Designing a minibinder against an Rrf2 family transcriptional regulator

The target is an Rrf2 family transcriptional regulator from Deferribacterales.

Target sequence: MDSFIAREGDYAIRIVVYLAENGGMKKVEEISAAIGVPKPTTAKVINRLKKSGLITTRTGKNGGIEAAPSALDSSLYDILKCMGVTLDINVCVAHPSACSRKPFCRVTHRLAEIQSVMTEQLMNSKVKDFIF

Starting binder: HELSPKELVDRLLREAAREMGLNSPKTRRLFRELERQLREELAQYEAYEGKSEEDRESFERYVRAMVKIYRLKAKAR

Folding the sequences together gives this model.
Amino acid sequence: MDSFIAREGDYAIRIVVYLAENGGMKKVEEISAAIGVPKPTTAKVINRLKKSGLITTRTGKNGGIEAAPSALDSSLYDILKCMGVTLDINVCVAHPSACSRKPFCRVTHRLAEIQSVMTEQLMNSKVKDFIF
Amino acid sequence: HELSPKELVDRLLREAAREMGLNSPKTRRLFRELERQLREELAQYEAYEGKSEEDRESFERYVRAMVKIYRLKAKAR
């Protein structure tokens, strides 16, 4: 994987923003076309988002997919976390006791500082900030 | 000077406990993880020989960064 944020995390953000902006029930095909992601991949991400409560689905002829009421106030951090995207920069920050580094590591300290800024920025970025 | 490394850790942990609330299994777990990690790093810092002023500054920034990360995690869904 070549991107810092996993692909499915990126897709999840785009799906939630699209649904929050456009309102109403949408079919997988509409969502797939709007975000430019193949339907099977879109459906997979939608199922994960449903389990997290960021979107809701209804079955039947007039059913579909819509943003949950709470979606507008959800952060990018919340969406990525619900998708299981790891937001820790490295093992020393995520699990210091499992790190085999030598004692007192300035690199770990700097990476923790970087992670704090990244986490704050993701938490401060709400879905409602990306819609009109 | 203002605070020793130990005093800084103790102070920031008390502030984190107050701000996180510690009234749910999630926030209590996050606080215990934070405390364990800061106490381990403090022990390594105190045992580390030949410390420079830059080492002290690095440690203090780490403590503040970790507290911030865990406070943010406590707010997340």

Every structure and outcome here is a computational prediction, and none is a measurement.

1. The first mutant is K68E, in the binder's third helix, where K68 forms a salt bridge with the target's E120. The thing to know about K68E is that it is predicted to weaken the interaction. The new glutamate sits near E120, so attraction probably gives way to repulsion. The starting design remains the current lead.

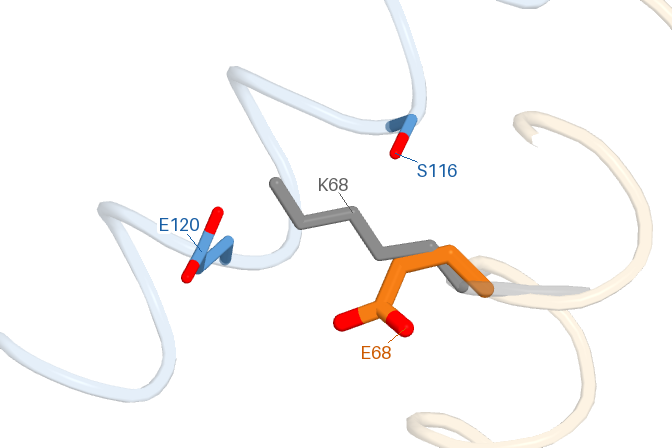
The K68E swap near target S116 and E120, with the old side chain in gray, the new one in orange and target residues in blue. In every panel, a dashed line is a polar contact in that particular model; the discussion ignores those that don't recur across predictions.

2. E53R reverses the charge of a third-helix residue that has no steady contact with the target. This form of the binder is predicted to grip about as tightly. The arginine finds no partner either, which likely explains why the charge matters so little. The swap is not kept.

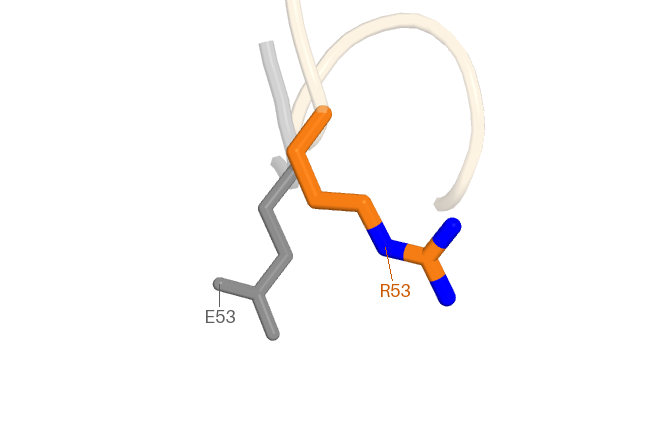
The E53R swap, with no target residue near enough to be drawn.

3. M66L replaces a third-helix methionine that rests against the target's A112. The variant's predicted affinity decreases. Leucine makes no lasting contact, and although binder Y62 picks up target T108, binder E41 loses its hydrogen bond to target H109. The shorter, branched side chain may lack methionine's reach. The current lead stands.

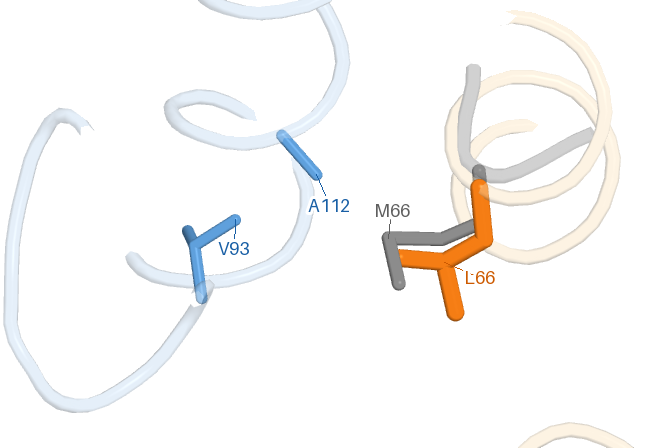
The M66L swap with target V93 and A112.

4. R61Q alters a third-helix arginine that lies against the target's E113, close to the like charge of target R110. The swap is predicted to weaken the interaction and is dropped. Glutamine only grazes E113, and salt bridges from binder E54 to target R106 and from binder K73 to target D88 disappear. A long, positive side chain beside E113 seems to be worth the nearby repulsion.

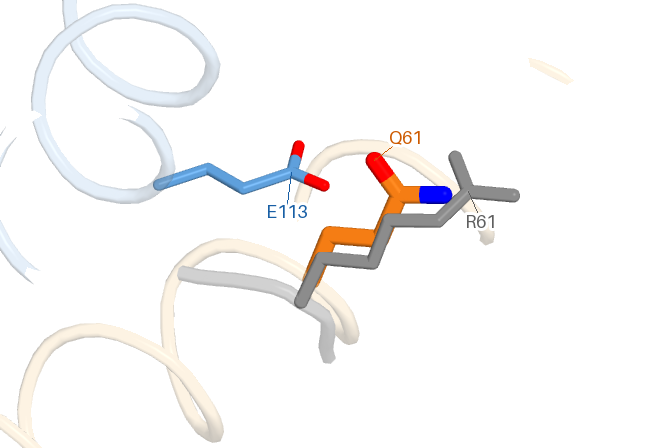
The R61Q swap with target E113.

5. The next mutant is E40N/Y48M/D55F/R61H. In the binder, E40 has no steady partner, Y48 and D55 lean on target F104, D55 also pairs with target R106, and R61 meets target E113. This form grips less tightly in the model and is set aside. N40 stays unengaged, M48 keeps F104 and H61 keeps E113. F55 lies against F104 and R106 but cannot form a salt bridge, and binder S52 loses its hydrogen bond to R106. Losing these polar partners for R106 is a plausible cost, though no swap is isolated.

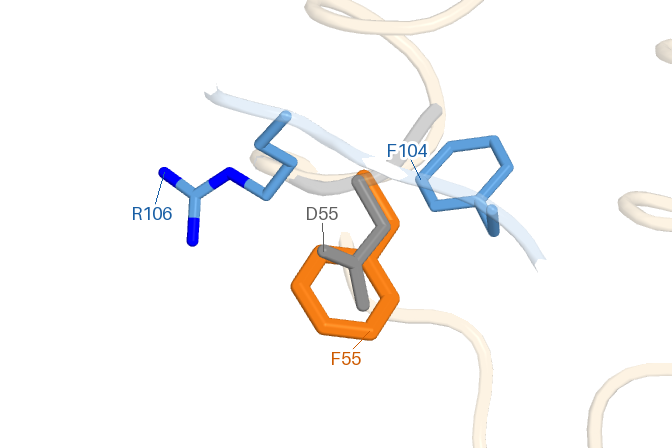
The D55F swap with target F104 and R106.

6. A76G removes the methyl group that the binder's C-terminal loop places against target Y77. Predicted affinity is roughly maintained. Glycine only brushes target D78 and M123, while binder I69 gains contact with target A112. The methyl group appears to contribute little, and the current lead is unchanged.

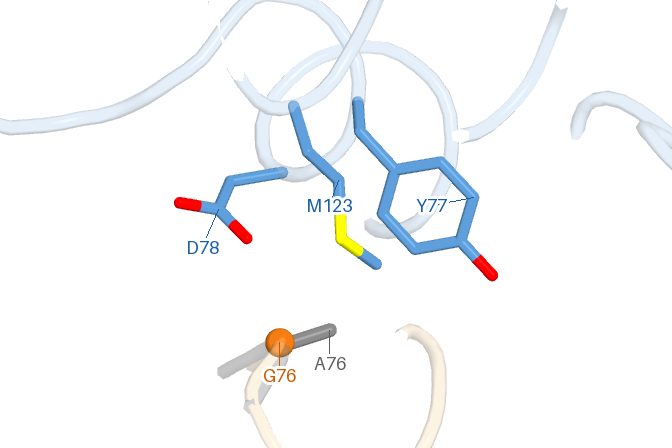
The A76G swap with target Y77, D78 and M123.

7. Y45F takes the hydroxyl off a second-helix tyrosine that touches the target's F104. The swap is predicted to leave the interaction essentially alone. Phenylalanine holds no steady contact, which suggests that this touch on F104 is a minor one. Tyrosine stays.

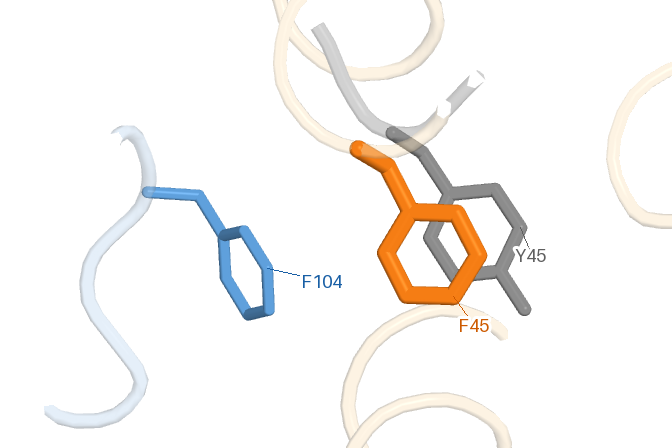
The Y45F swap with target F104.

8. In Q37D/Y48R/E54D/A65I, the outgoing binder residues are Q37, which grazes target V93; Y48, on target F104; E54, paired with target R106; and A65, against target A112 and E113. This form is predicted to grip far less tightly and is discarded. No reliable bound structure emerges, so there are no new contacts to read. Isoleucine may crowd the space that alanine fills, but any of the swaps could be responsible.

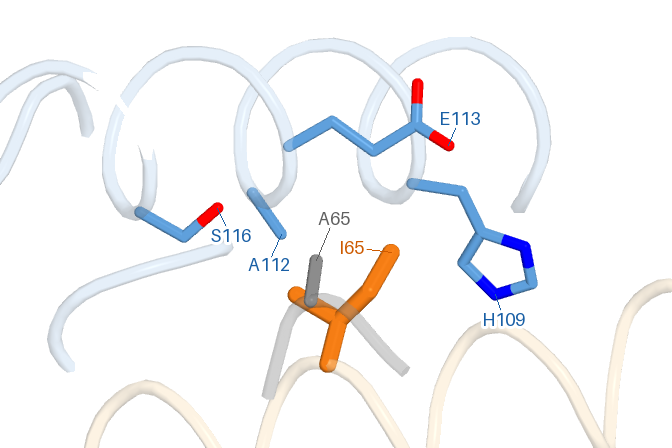
The A65I swap with target H109, A112, E113 and S116.

9. Y45W/K68Y/I69Q/A76V replaces binder residues that touch the target's F104 (Y45), E120 (K68), Q115 and S116 (I69), and Y77 (A76). Predicted affinity falls steeply, and the current lead stands. The model cannot place this binder with confidence. Added bulk and a polar group in place of the hydrophobic I69 are both possible causes, and this mutant cannot separate them.

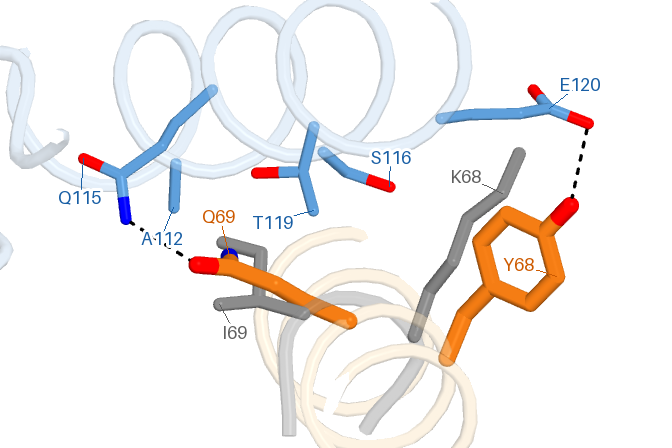
The I69Q and K68Y swaps with target A112, Q115, S116, T119 and E120.

10. Next comes Q37I/M66F/K68N/L72Q. Binder Q37 lies lightly on target V93, M66 meets A112, K68 pairs with E120, and L72 covers T119, E120 and M123. The combination is predicted to weaken the interaction greatly and is not kept. Its docking is uncertain, so explanations are tentative: glutamine may suit the greasy surface around target M123 poorly, or phenylalanine may be too large beside A112.

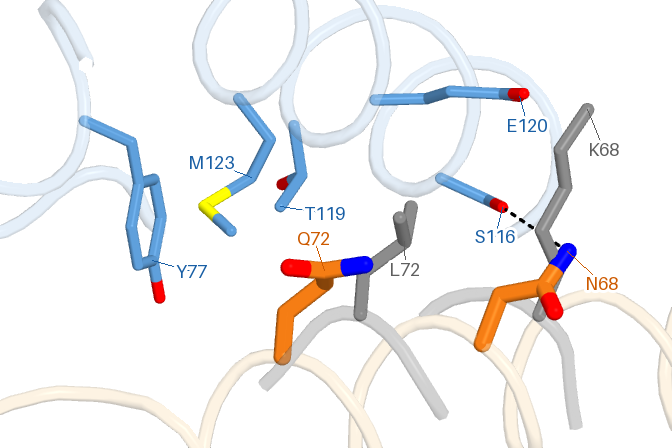
The L72Q and K68N swaps with target Y77, S116, T119, E120 and M123.

11. L72V shortens the third-helix leucine that covers the target's T119, E120 and M123. This form is predicted to grip more tightly and becomes the current lead. Valine keeps T119 and M123 and adds target Y77. Binder I69 gains target A112 and binder S58 gains target R106, although the bonds from binder K68 to E120 and binder S52 to R106 are lost. A smaller hydrophobic side chain probably lets the helix settle more snugly.

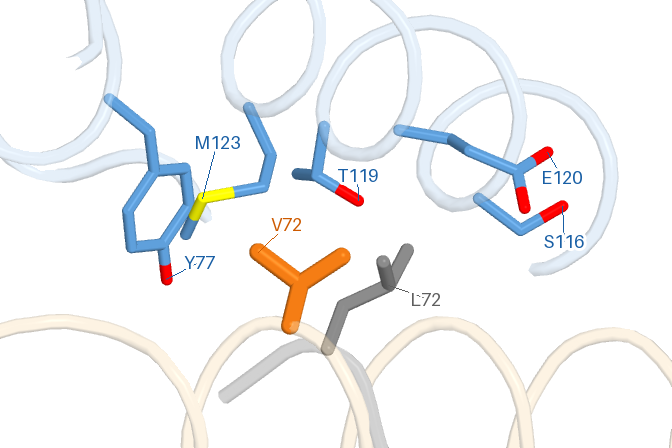
The L72V swap with target Y77, S116, T119, E120 and M123.

12. E41T/Q44V/R61K/R77H is built on that lead, where binder E41 hydrogen-bonds to target H109, Q44 touches P103, R61 touches E113, and the terminal R77 hydrogen-bonds to S70, S74 and D78. Predicted affinity drops sharply, and the mutant is dropped. No trustworthy complex is obtained. Histidine may be too short to maintain the arginine's network, but the accompanying swaps leave that unproven.

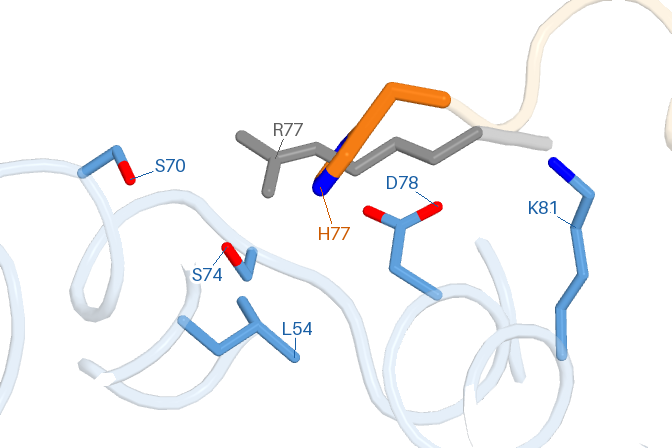
The R77H swap with target L54, S70, S74, D78 and K81.

13. Y62Q replaces the third-helix ring that lies across the target's H109 and A112. The thing to know about Y62Q is that it is predicted to weaken the interaction severely. This swap alone leaves the model without a dependable binding arrangement. A broad aromatic face probably anchors the middle of the interface in a way that flexible, polar glutamine cannot. Tyrosine stays.

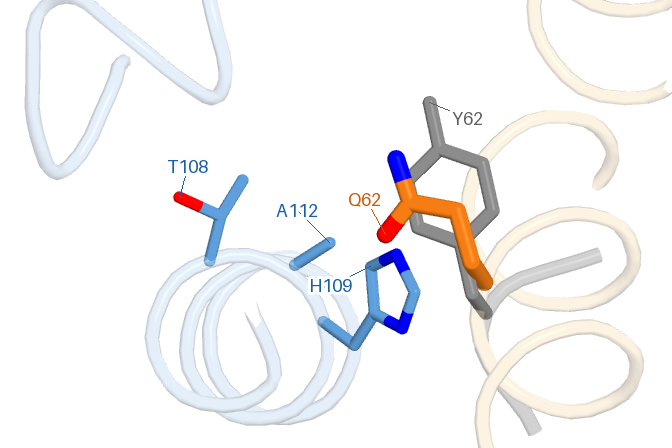
The Y62Q swap with target T108, H109 and A112.

14. The mutant E41R/S58Y/Y62F/K68R changes binder E41 and S58, both hydrogen-bonded to target H109, along with Y62, on H109 and A112, and K68, now on S116. It is predicted to grip less tightly and is not adopted. R41 bonds to the backbone of target P96 and P103, Y58 spreads over F104, R106 and H109, F62 adds P96 and T108, and R68 reaches E120. However, the hydrogen bonds to H109 vanish, as does the salt bridge from binder D55 to target R106. The extra packing may not repay those losses, though blame cannot be assigned to one swap.

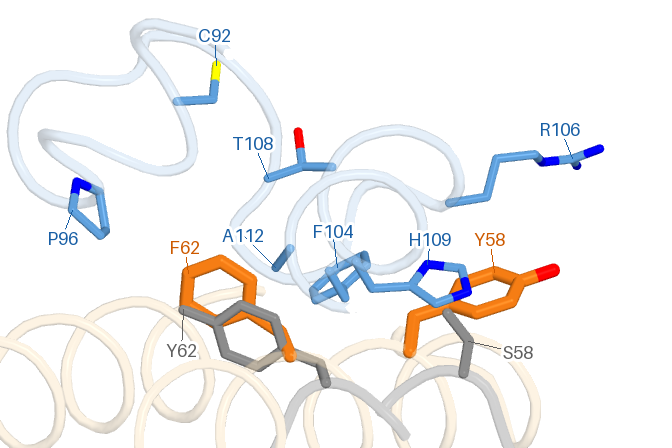
The Y62F and S58Y swaps with target C92, P96, F104, R106, T108, H109 and A112.

15. R71Q neutralizes a third-helix arginine with no steady target partner. Predicted affinity is about the same, so the current lead stays. Glutamine is equally unengaged. Nearby contacts shuffle, with binder K68 regaining its salt bridge to target E120, for example, but to no evident net effect.

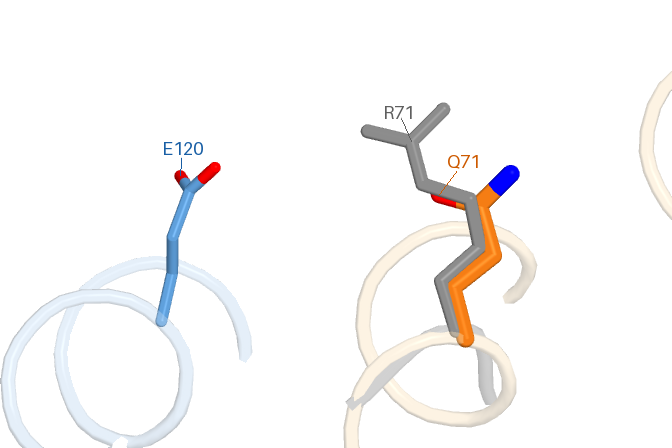
The R71Q swap with target E120.

16. E40W puts a large aromatic side chain on the second helix, where glutamate makes no lasting target contact. The swap is predicted to strengthen the interaction, and this mutant becomes the current lead. Tryptophan lies against target P96, binder Q37 gains a hydrogen bond to the backbone of target A94, and binder F59 meets target F104. Aromatic rings stack well on proline, so the gain probably comes from extending the interface onto this patch.

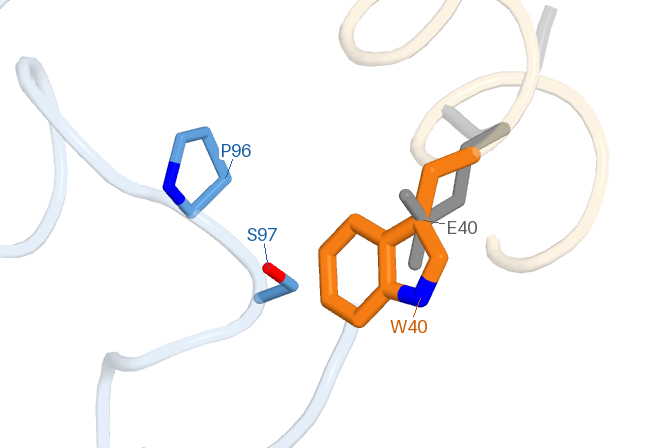
The E40W swap with target P96 and S97.

17. S24T/Q37I/Q44G/Y48A changes binder S24, a loop residue with no steady contact; Q37, on target A94 and P96; Q44, on target P103; and Y48, on target F104. This form is predicted to grip more tightly and takes over as the current lead. T24 remains unengaged, I37 keeps P96 without the hydrogen bond, G44 skims P103 and F104, and A48 sits against both. Binder K51 also reaches F104, while binder F59 leaves it. Smaller side chains may let this target loop nestle closer, but the credit belongs to the set.

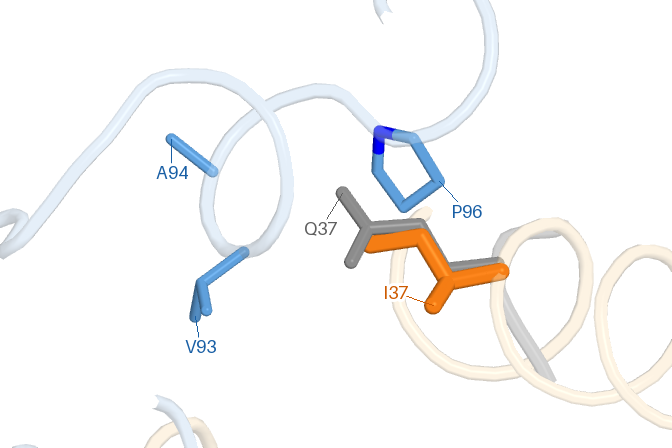
The Q37I swap with target V93, A94 and P96.

18. S58L replaces the third-helix serine that hydrogen-bonds to the target's H109. The variant's predicted affinity decreases, and it is not kept. Leucine contacts target R106 and H109 but cannot make the hydrogen bond. As with the mutant carrying S58Y, bulk seems a poor substitute for that small polar group.

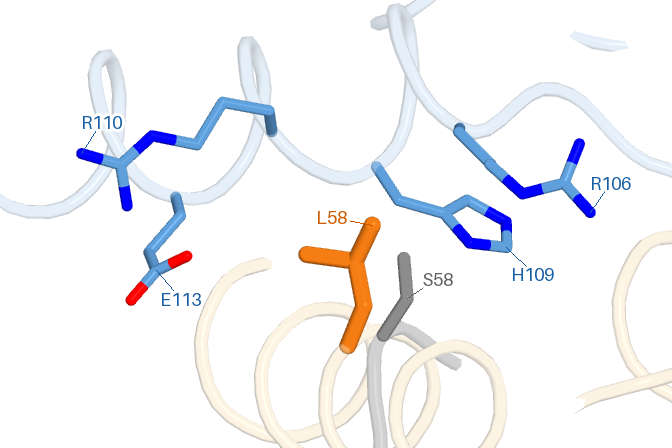
The S58L swap with target R106, H109, R110 and E113.

The best design is mutant 17, which carries S24T/Q37I/E40W/Q44G/Y48A/L72V. It is predicted to bind far better than the start, with a confidently modelled interface.

Final binder: HELSPKELVDRLLREAAREMGLNTPKTRRLFRELERILRWELAGYEAAEGKSEEDRESFERYVRAMVKIYRVKAKAR

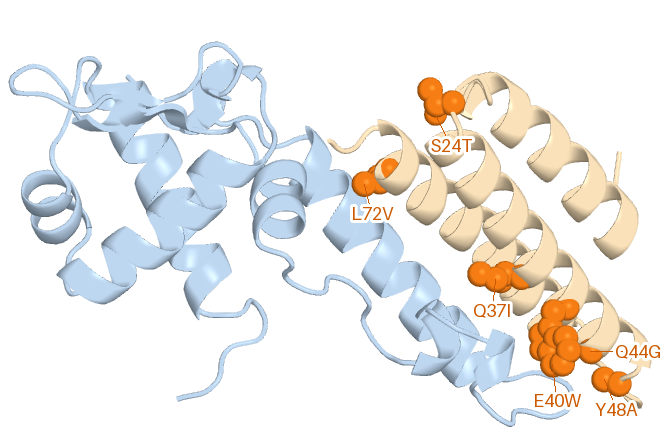
The whole final complex, with the target in pale blue, the binder in pale orange and side chains that differ from the start as orange spheres.

What does this target want? The predictions favor a binder whose third helix lies along the target helix running from H109 to M123. That calls for an aromatic ring at binder 62 over target H109 and A112, a small hydrogen-bonding serine at 58, and a compact hydrophobic valine at 72 near target Y77, T119 and M123. Arginine at 61 and methionine at 66 each outperform the single replacement tested alone. The favored design also keeps binder A65 and I69 against this helix, D55 paired with target R106, and R77 bonded to target S70 and D78, although these were changed only in combinations.

On the binder's second helix, the predictions favor tryptophan at 40 beside target P96 and S97 and, as part of one set, isoleucine at 37 with small residues at 44 and in the loop at 48, facing target P103 and F104. Binder positions 45, 53, 71 and 76 tolerate the individual swaps tried. The things to avoid are a negative charge at binder 68 beside target E120, loss of the ring at 62, and bulk at 58 that sacrifices the hydrogen bond to target H109.